User: The target is a DUF2835 domain-containing protein from Halomonas.

Target sequence: MPSIDVILHLSPDECLAHYEGRVANVRTRSVDGRWVVFPSDAIRRVVGKNGVHGVFRLEFSAQGRFTSIHPLSYR

Starting minibinder: SKYYNPEDDKNKIAILDKDENGRPYIIGMPPFESSLAEAFMEVILEEVDSEEDLDAFEEKLDEYVEENGKPEEEAKKFMKKLRKEFRERRQ

In silico complex, binder last:
């Protein structure tokens, strides 16, 4: 399954903007320097009490559909 | 199926990669009129440096559209807007 590892740094307030639909997309950098834009719904799966911070693996189908997100640098 | 259904594209991610010559190309494309596609256009504009980069990008986009049965008219509108924005930012 294709994947890309991305760097996220979102405060709780920034996460709330995504939950409320005020910002529909997350724009970030992959670890290897590529630009990645993905739907905000993915954040719901990895948000903690201090927002979203660290390196995450995004998995997607061969057709580009987002399937999962997992933390790599936060345990 | 050959029929395009925009609901199938709602959760697509967009990734901008570069070939061996440093020219940008896409890996996956959300619905062309979606907010995700609009955000992605901004990313593309940051990475293209010339009309040749846009020509190469369009060539890859056309291949993607053909291979995946995407709506050609919307792709053409997206490219027209992208070129207009590129020219306005440079001139």
């Amino acid at each position: 399954m294709p994947s890309i590892d991305v760097i996220l740094h979102l405060s709780p307030d920034e996460c709330l903007a995504h939950y409320e639909g005020r910002v529909a997309n997350v724009r970030t950098r992959s670890v290897d320097g590529r630009w990645v834009v993905f739907p905000s719904d993915a954040i719901r799966r990895v948000v903690g009490k201090n927002g979203v911070h660290g390196v995450f693996r995004l998995e997607f189908s061969a057709q580009g559909r987002f399937t999962s997100i997992h933390p790599l640098s936060y345990r | 199926s050959k029929y395009y259904n925009p609901e199938d594209d709602k959760n697509k991610i967009a990734i901008l990669d570069k070939d061996e010559n440093g020219r940008p190309y896409i890996i996956g494309m959300p619905p062309f009129e979606s907010s995700l596609a609009e955000a992605f256009m901004e990313v593309i504009l940051e990475e293209v440096d010339s009309e040749e980069d846009l020509d190469a990008f369009e060539e890859k986009l056309d291949e993607y559209v053909e291979e995946n049965g995407k709506p050609e008219e919307e792709a053409k509108k997206f490219m027209k807007k992208l070129r207009k924005e590129f020219r306005e930012r440079r001139q």

Advisor: All structures and binding effects here are computed, not measured.

User: Binder Lys12, in a loop, rests against target Gly64 and hydrogen-bonds to Gln63's backbone. Does changing lysine 12 to serine leave binding unchanged?

Advisor: Yes, predicted binding is about the same, so the starting design remains the parent. Serine only grazes the target, suggesting that lysine's contacts add little here.

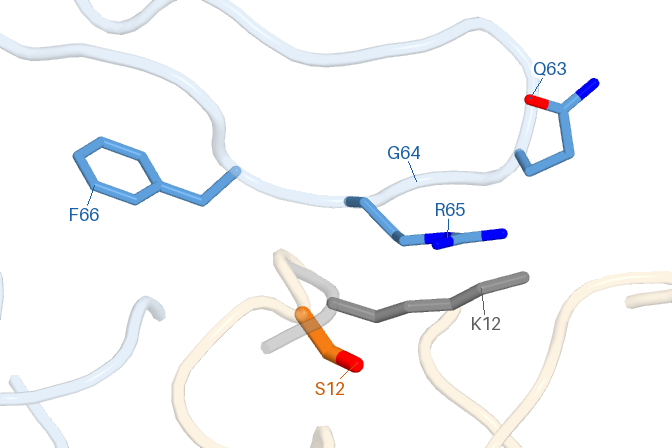
Lysine 12 to serine, with the old side chain gray, the new one orange, and target Gln63 through Phe66 blue. The close-ups each come from a single predicted structure, whose polar contacts are dashed; a bond that most other predictions lack is treated as absent in the text.

User: Binder Asn11 in helix 1 and Ala14 in strand 1 form backbone hydrogen bonds with target Phe66 and Val37, respectively. Does changing asparagine 11 to tryptophan and alanine 14 to tyrosine improve complementarity?

Advisor: No, predicted binding worsens, and the parent stays. The mutant cannot be placed reliably on the target. Either large ring might obstruct backbone pairing.

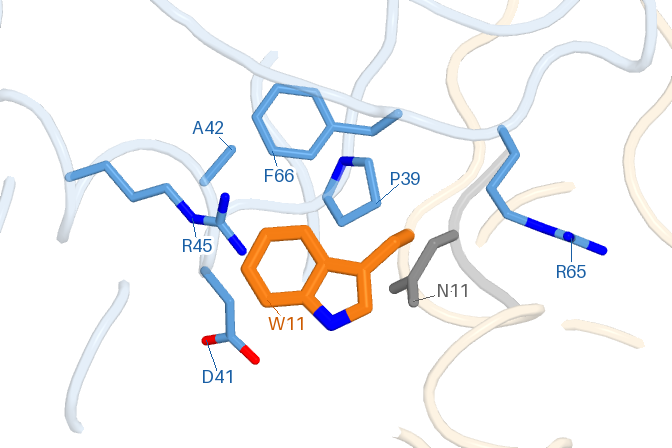
Asparagine 11 to tryptophan, near target Pro39, Arg65 and Phe66.

User: Binder Glu85, in helix 4, has no consistent target contact. Can you tell me whether glutamate 85 to arginine damages the interface?

Advisor: No, binding likely holds, and the parent stays. Arginine also makes no lasting contact, though binder Asp8 now lies against target Arg65.

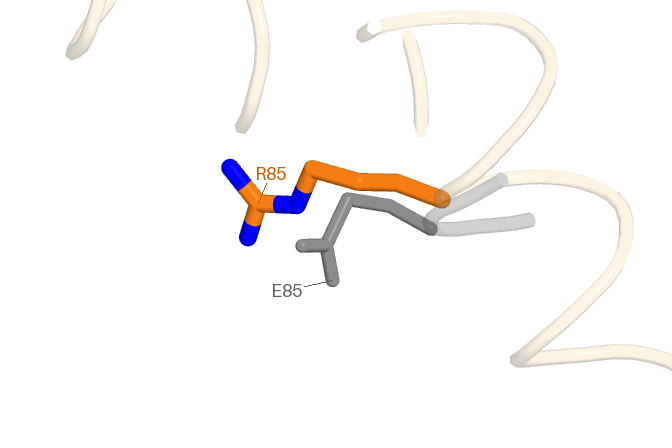
Glutamate 85 to arginine, with no target residue nearby.

User: Binder Gly28, in strand 2, has no stable target contact, while Ser35, in helix 2, hydrogen-bonds through its backbone to target Asn25. Tell me whether the mutant with glycine 28 to tyrosine and serine 35 to glutamate gains or loses affinity.

Advisor: It gains predicted affinity and becomes the parent. Tyr28 covers target Phe60, Ala62, Gln63 and Gly64 and hydrogen-bonds to Ala62's backbone, while Glu35 only brushes the target. Binder Glu47 gains a salt bridge to target Arg29, binder Asp17 loses one to target Arg34, and binder Lys12 loses its earlier contacts. Filling the space beside Phe60 plausibly helps, but this mutant cannot separate the two changes.

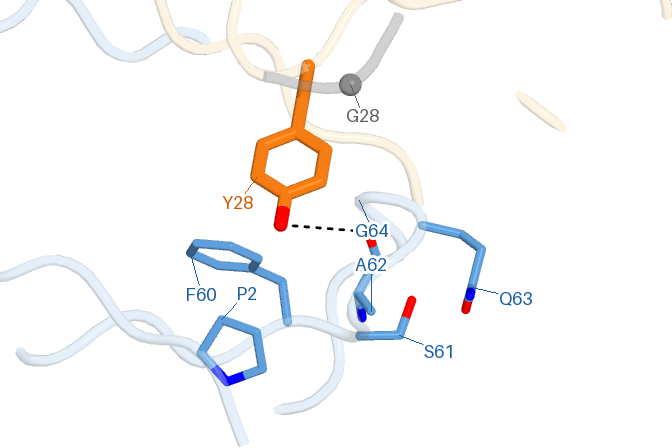
Glycine 28 to tyrosine, near target Phe60 through Gly64.

User: Binder Leu36, in helix 2, sits against target Asn25 and Val37. Would leucine 36 to alanine be a gain or a loss for binding?

Advisor: A predicted gain, making this the parent. Alanine hardly reaches those residues, so leucine may have been too bulky for this partly polar spot.

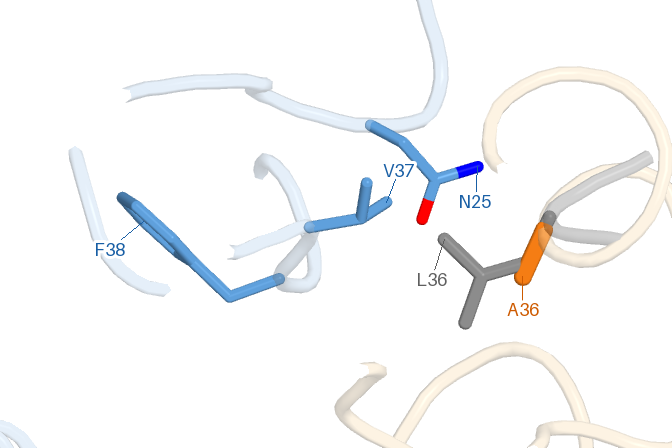
Leucine 36 to alanine, beside target Asn25, Val37 and Phe38.

User: Binder Asn11 pairs with target Phe66's backbone, and binder Asp17, in strand 1, touches target Arg34. Does changing asparagine 11 to isoleucine and aspartate 17 to glutamate leave binding unchanged?

Advisor: No, predicted binding drops sharply, and neither is kept. No dependable bound structure emerges to explain why. Both mutants altering Asn11 fare poorly, but each carries another change.

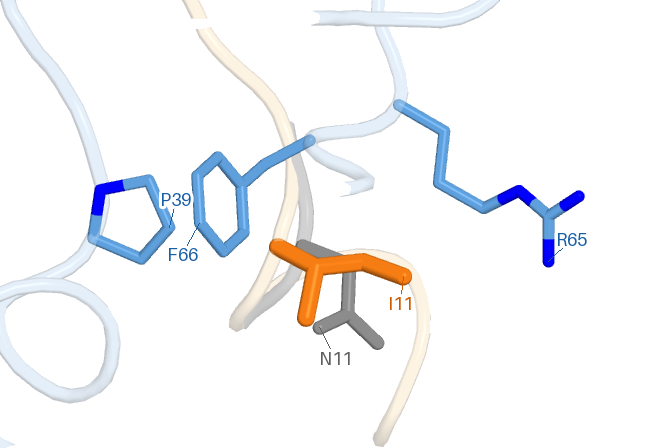
Asparagine 11 to isoleucine, near target Pro39, Arg65 and Phe66.

User: Binder Lys60, in helix 3, lies outside the interface. Does lysine 60 to arginine improve complementarity?

Advisor: No, modelled binding is essentially unchanged, and the parent stays. Arginine keeps the charge and likewise sits away from the target.

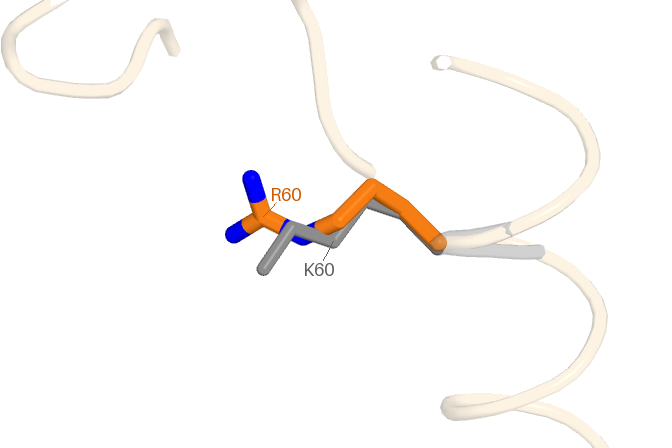
Lysine 60 to arginine, with no target residue nearby.

User: Binder Tyr28 covers target Phe60 and the loop from Ala62 to Gly64. Can you tell me whether tyrosine 28 to alanine damages the interface?

Advisor: Yes, predicted binding suffers badly, so tyrosine stays. Alanine holds none of those contacts, which supports the idea that tyrosine contributed to the earlier gain.

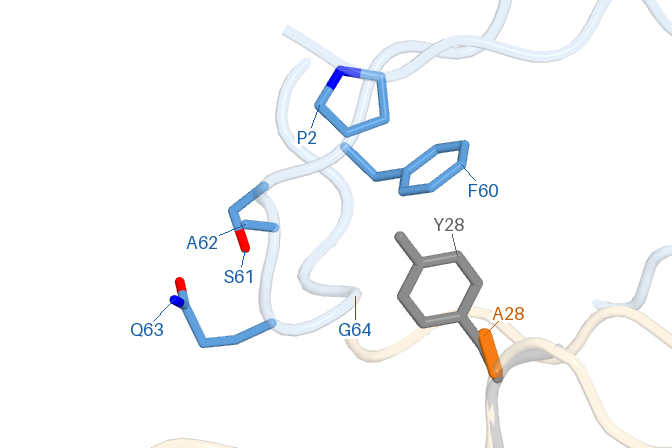
Tyrosine 28 to alanine, near target Phe60 through Gly64.

User: Binder Leu16, in strand 1, leans on target Trp35 and pairs with its backbone. Tell me whether the leucine 16 to phenylalanine mutant gains or loses affinity.

Advisor: It loses predicted affinity and is dropped. Phenylalanine keeps both contacts, but binder Tyr28 stops packing against target Phe60 and Ala62, while gaining hydrogen bonds to the Gln63 and Gly64 backbones. The larger ring may shift how the binder sits.

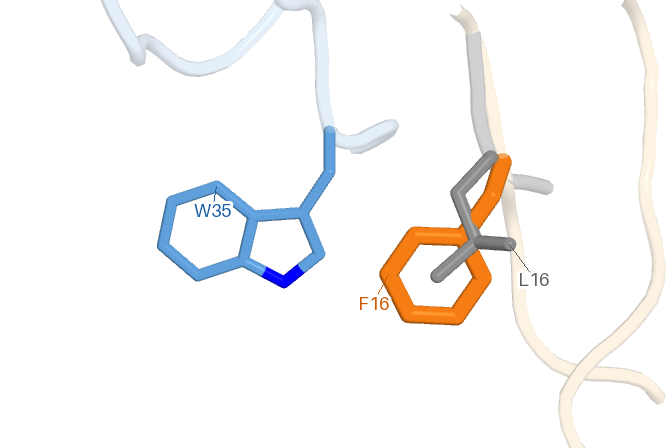
Leucine 16 to phenylalanine, beside target Trp35.

User: Binder Leu16 meets target Trp35, and binder Glu46, in helix 2, forms a salt bridge with target Arg27. Would leucine 16 to isoleucine with glutamate 46 to aspartate be a gain or a loss?

Advisor: A large predicted loss, so the parent stays. Both positions keep their contacts, but binder Tyr28 loses target Ala62, and binder Lys18 approaches the similarly positive target Arg29. Isoleucine's branching or aspartate's shorter reach could strain the fit.

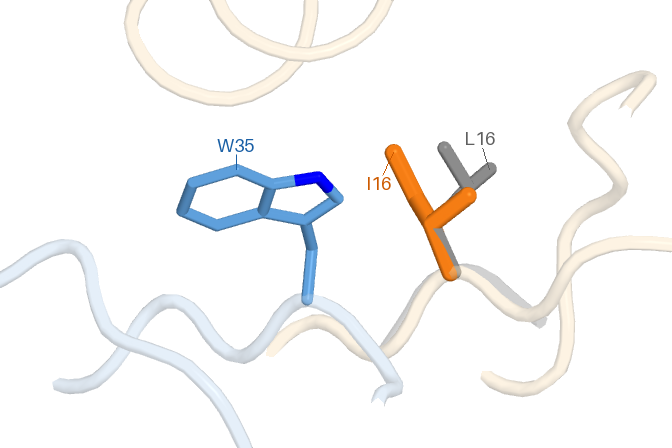
Leucine 16 to isoleucine, beside target Trp35.

User: Binder Ile13, in a loop, nestles among target Phe38, Phe60, Gly64 and Phe66, pairing with Gly64's backbone. Binder Ile27, in strand 2, grazes target Arg34. Does changing isoleucine 13 to phenylalanine and isoleucine 27 to valine leave binding unchanged?

Advisor: No, computed binding falls steeply, and neither is kept. The bound arrangement becomes uncertain. Phenylalanine may overfill the aromatic pocket, though valine could also contribute.

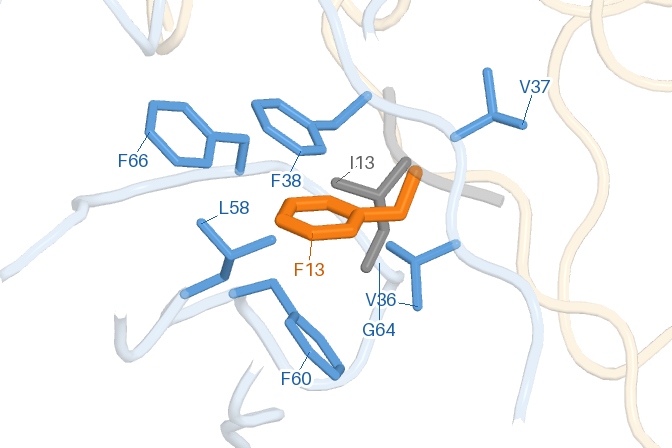
Isoleucine 13 to phenylalanine, among target Phe38, Phe60 and Phe66.

User: In the current parent, binder Lys12 lies against target Arg65. Does lysine 12 to serine improve complementarity here?

Advisor: Yes, predicted binding improves, giving a new parent. Serine only skims the target, and binder Tyr28 loses target Ala62. Removing a positive charge beside Arg65 probably relieves repulsion. The starting design lacks that close approach, which may explain why the same change is neutral there.

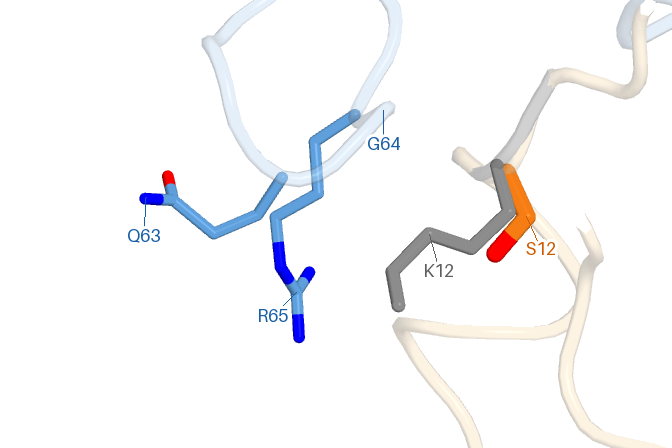
Lysine 12 to serine, near target Gln63, Gly64 and Arg65.

User: Binder Ile13 occupies the target's phenylalanine pocket. Can you tell me whether isoleucine 13 to histidine damages the interface?

Advisor: Yes, binding is expected to suffer greatly, so isoleucine stays. Histidine touches target Phe38, Phe60 and Gly64 but misses Phe66, and binder Glu47 loses its bridge to target Arg29. A flat, polar ring probably suits this greasy pocket poorly.

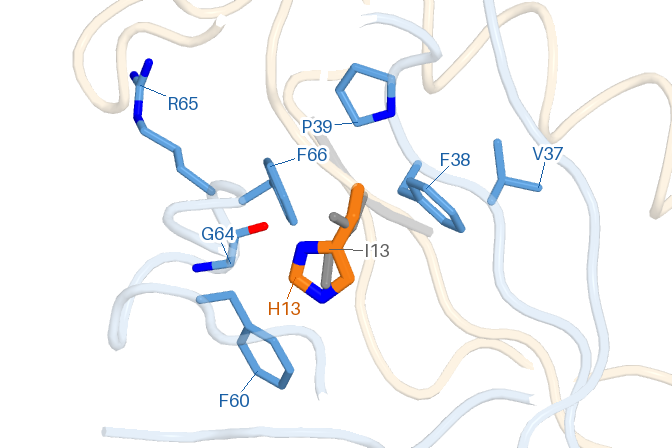
Isoleucine 13 to histidine, among target Phe38, Phe60, Gly64 and Phe66.

User: Binder Ser34, in the loop before helix 2, makes no regular target contact. Tell me whether the serine 34 to glycine mutant gains or loses affinity.

Advisor: It gains predicted affinity and becomes the parent. Glycine adds no contact itself, but binder Glu35 and Ala39 now meet target Ala24 and Arg27, respectively. Binder Tyr28 regains its hydrogen bond to target Ala62, while binder Glu46 loses its salt bridge. Glycine's flexibility may let the helix settle better.

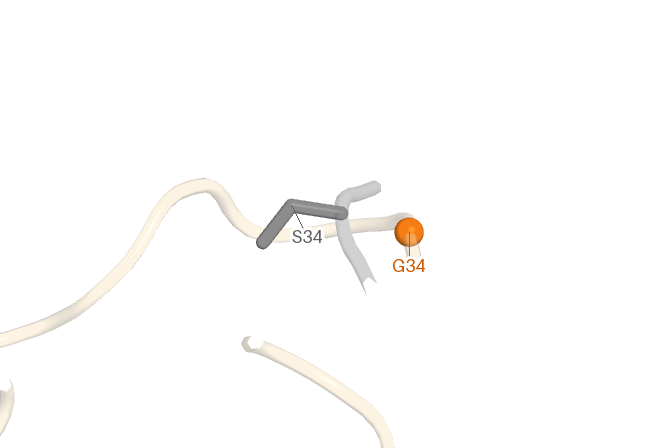
Serine 34 to glycine, with no target residue nearby.

User: Binder Ile15, in strand 1, presses against target Ile4, Arg34 and Phe60. Would isoleucine 15 to threonine be a gain or a loss?

Advisor: A predicted loss, so isoleucine stays. Threonine makes only glancing contacts, and binder Leu16 and Val43 lose packing with target Trp35 and Val37. A smaller, polar side chain probably covers this patch poorly, and a new salt bridge from binder Glu7 to target Arg65 does not compensate.

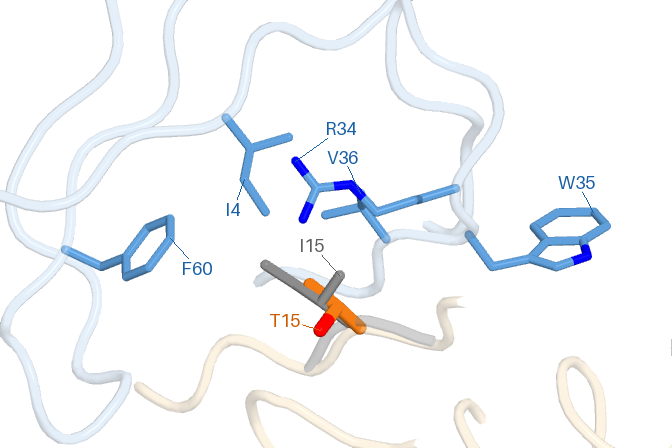
Isoleucine 15 to threonine, near target Ile4, Arg34, Val36 and Phe60.

User: Binder Glu46 now rests on target Trp35. Does glutamate 46 to leucine leave binding unchanged?

Advisor: Yes, predicted binding is about level, and the parent stays. Leucine also rests on Trp35, suggesting that the charge is dispensable in this parent.

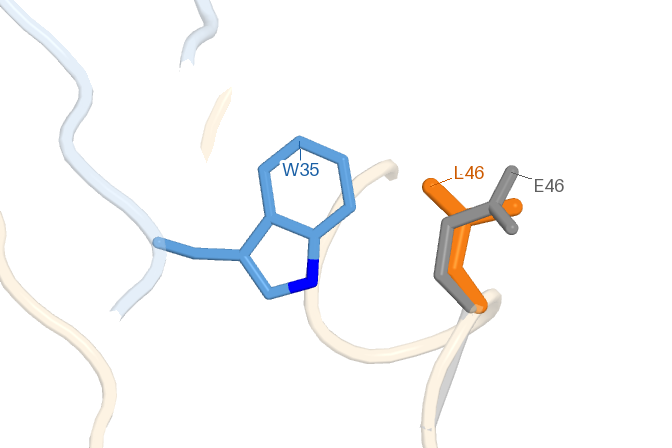
Glutamate 46 to leucine, beside target Trp35.

User: Binder Tyr28 spans target Phe60 and the adjoining loop, hydrogen-bonding to Ala62. Does tyrosine 28 to leucine improve complementarity?

Advisor: No, modelled binding is about the same, so tyrosine stays. Leucine retains target Phe60 and Gly64, and binder Glu46 regains its bridge to target Arg27 as some packing elsewhere lapses. Given alanine's result, hydrophobic bulk seems more important than the hydrogen bond.

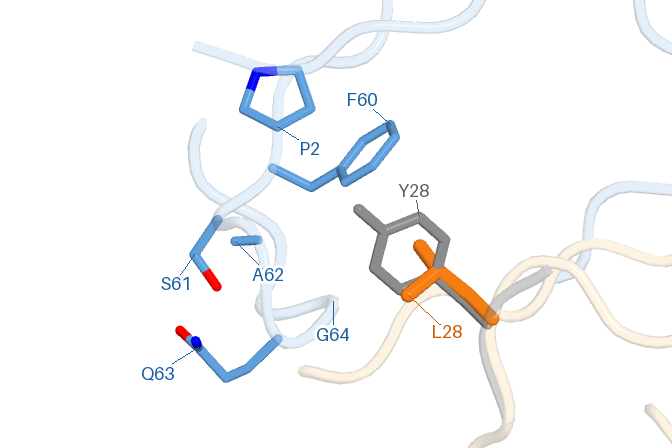
Tyrosine 28 to leucine, near target Phe60 through Gly64.

User: Which design is best overall?

Advisor: The current parent, with Ser12, Tyr28, Gly34, Glu35 and Ala36, is predicted to bind far better than the start, and its interface is modelled with confidence.

Its sequence: SKYYNPEDDKNSIAILDKDENGRPYIIYMPPFEGEAAEAFMEVILEEVDSEEDLDAFEEKLDEYVEENGKPEEEAKKFMKKLRKEFRERRQ

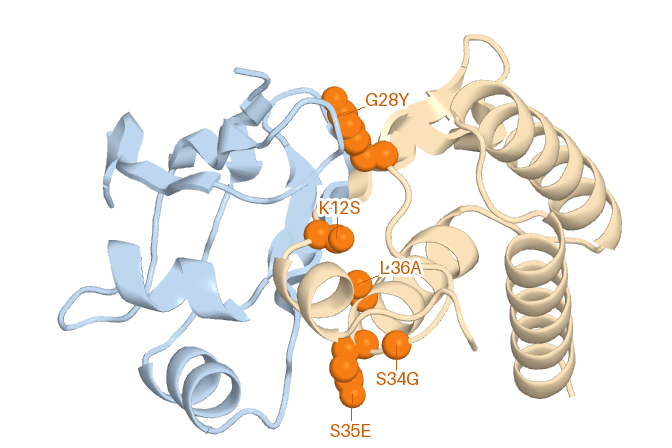
The final complex, with the target pale blue, the binder pale orange and the changed side chains as orange spheres.

User: What does this target want from a binder?

Advisor: The predictions favor backbone pairing from binder positions 11, 13, 14 and 16 to target Phe66, Gly64, Val37 and Trp35, with hydrophobic cover around target Phe60. That cover comes from isoleucines at binder positions 13 and 15 and tyrosine or leucine at 28, while leucine at 16 suits target Trp35. Around this core, binder Asp8, Asp17, Glu42 and Glu47 pair with target Arg65, Arg34, Arg27 and Arg29, though no mutant isolates those bridges. Small residues are favored at binder positions 12, 34 and 36.

The predictions argue against a positive charge pressed against target Arg65 and, in the binder, histidine at 13, threonine at 15, phenylalanine at 16 and alanine at 28. Bulkier residues at 11, 13 and 14 also look risky, although that evidence comes from paired changes.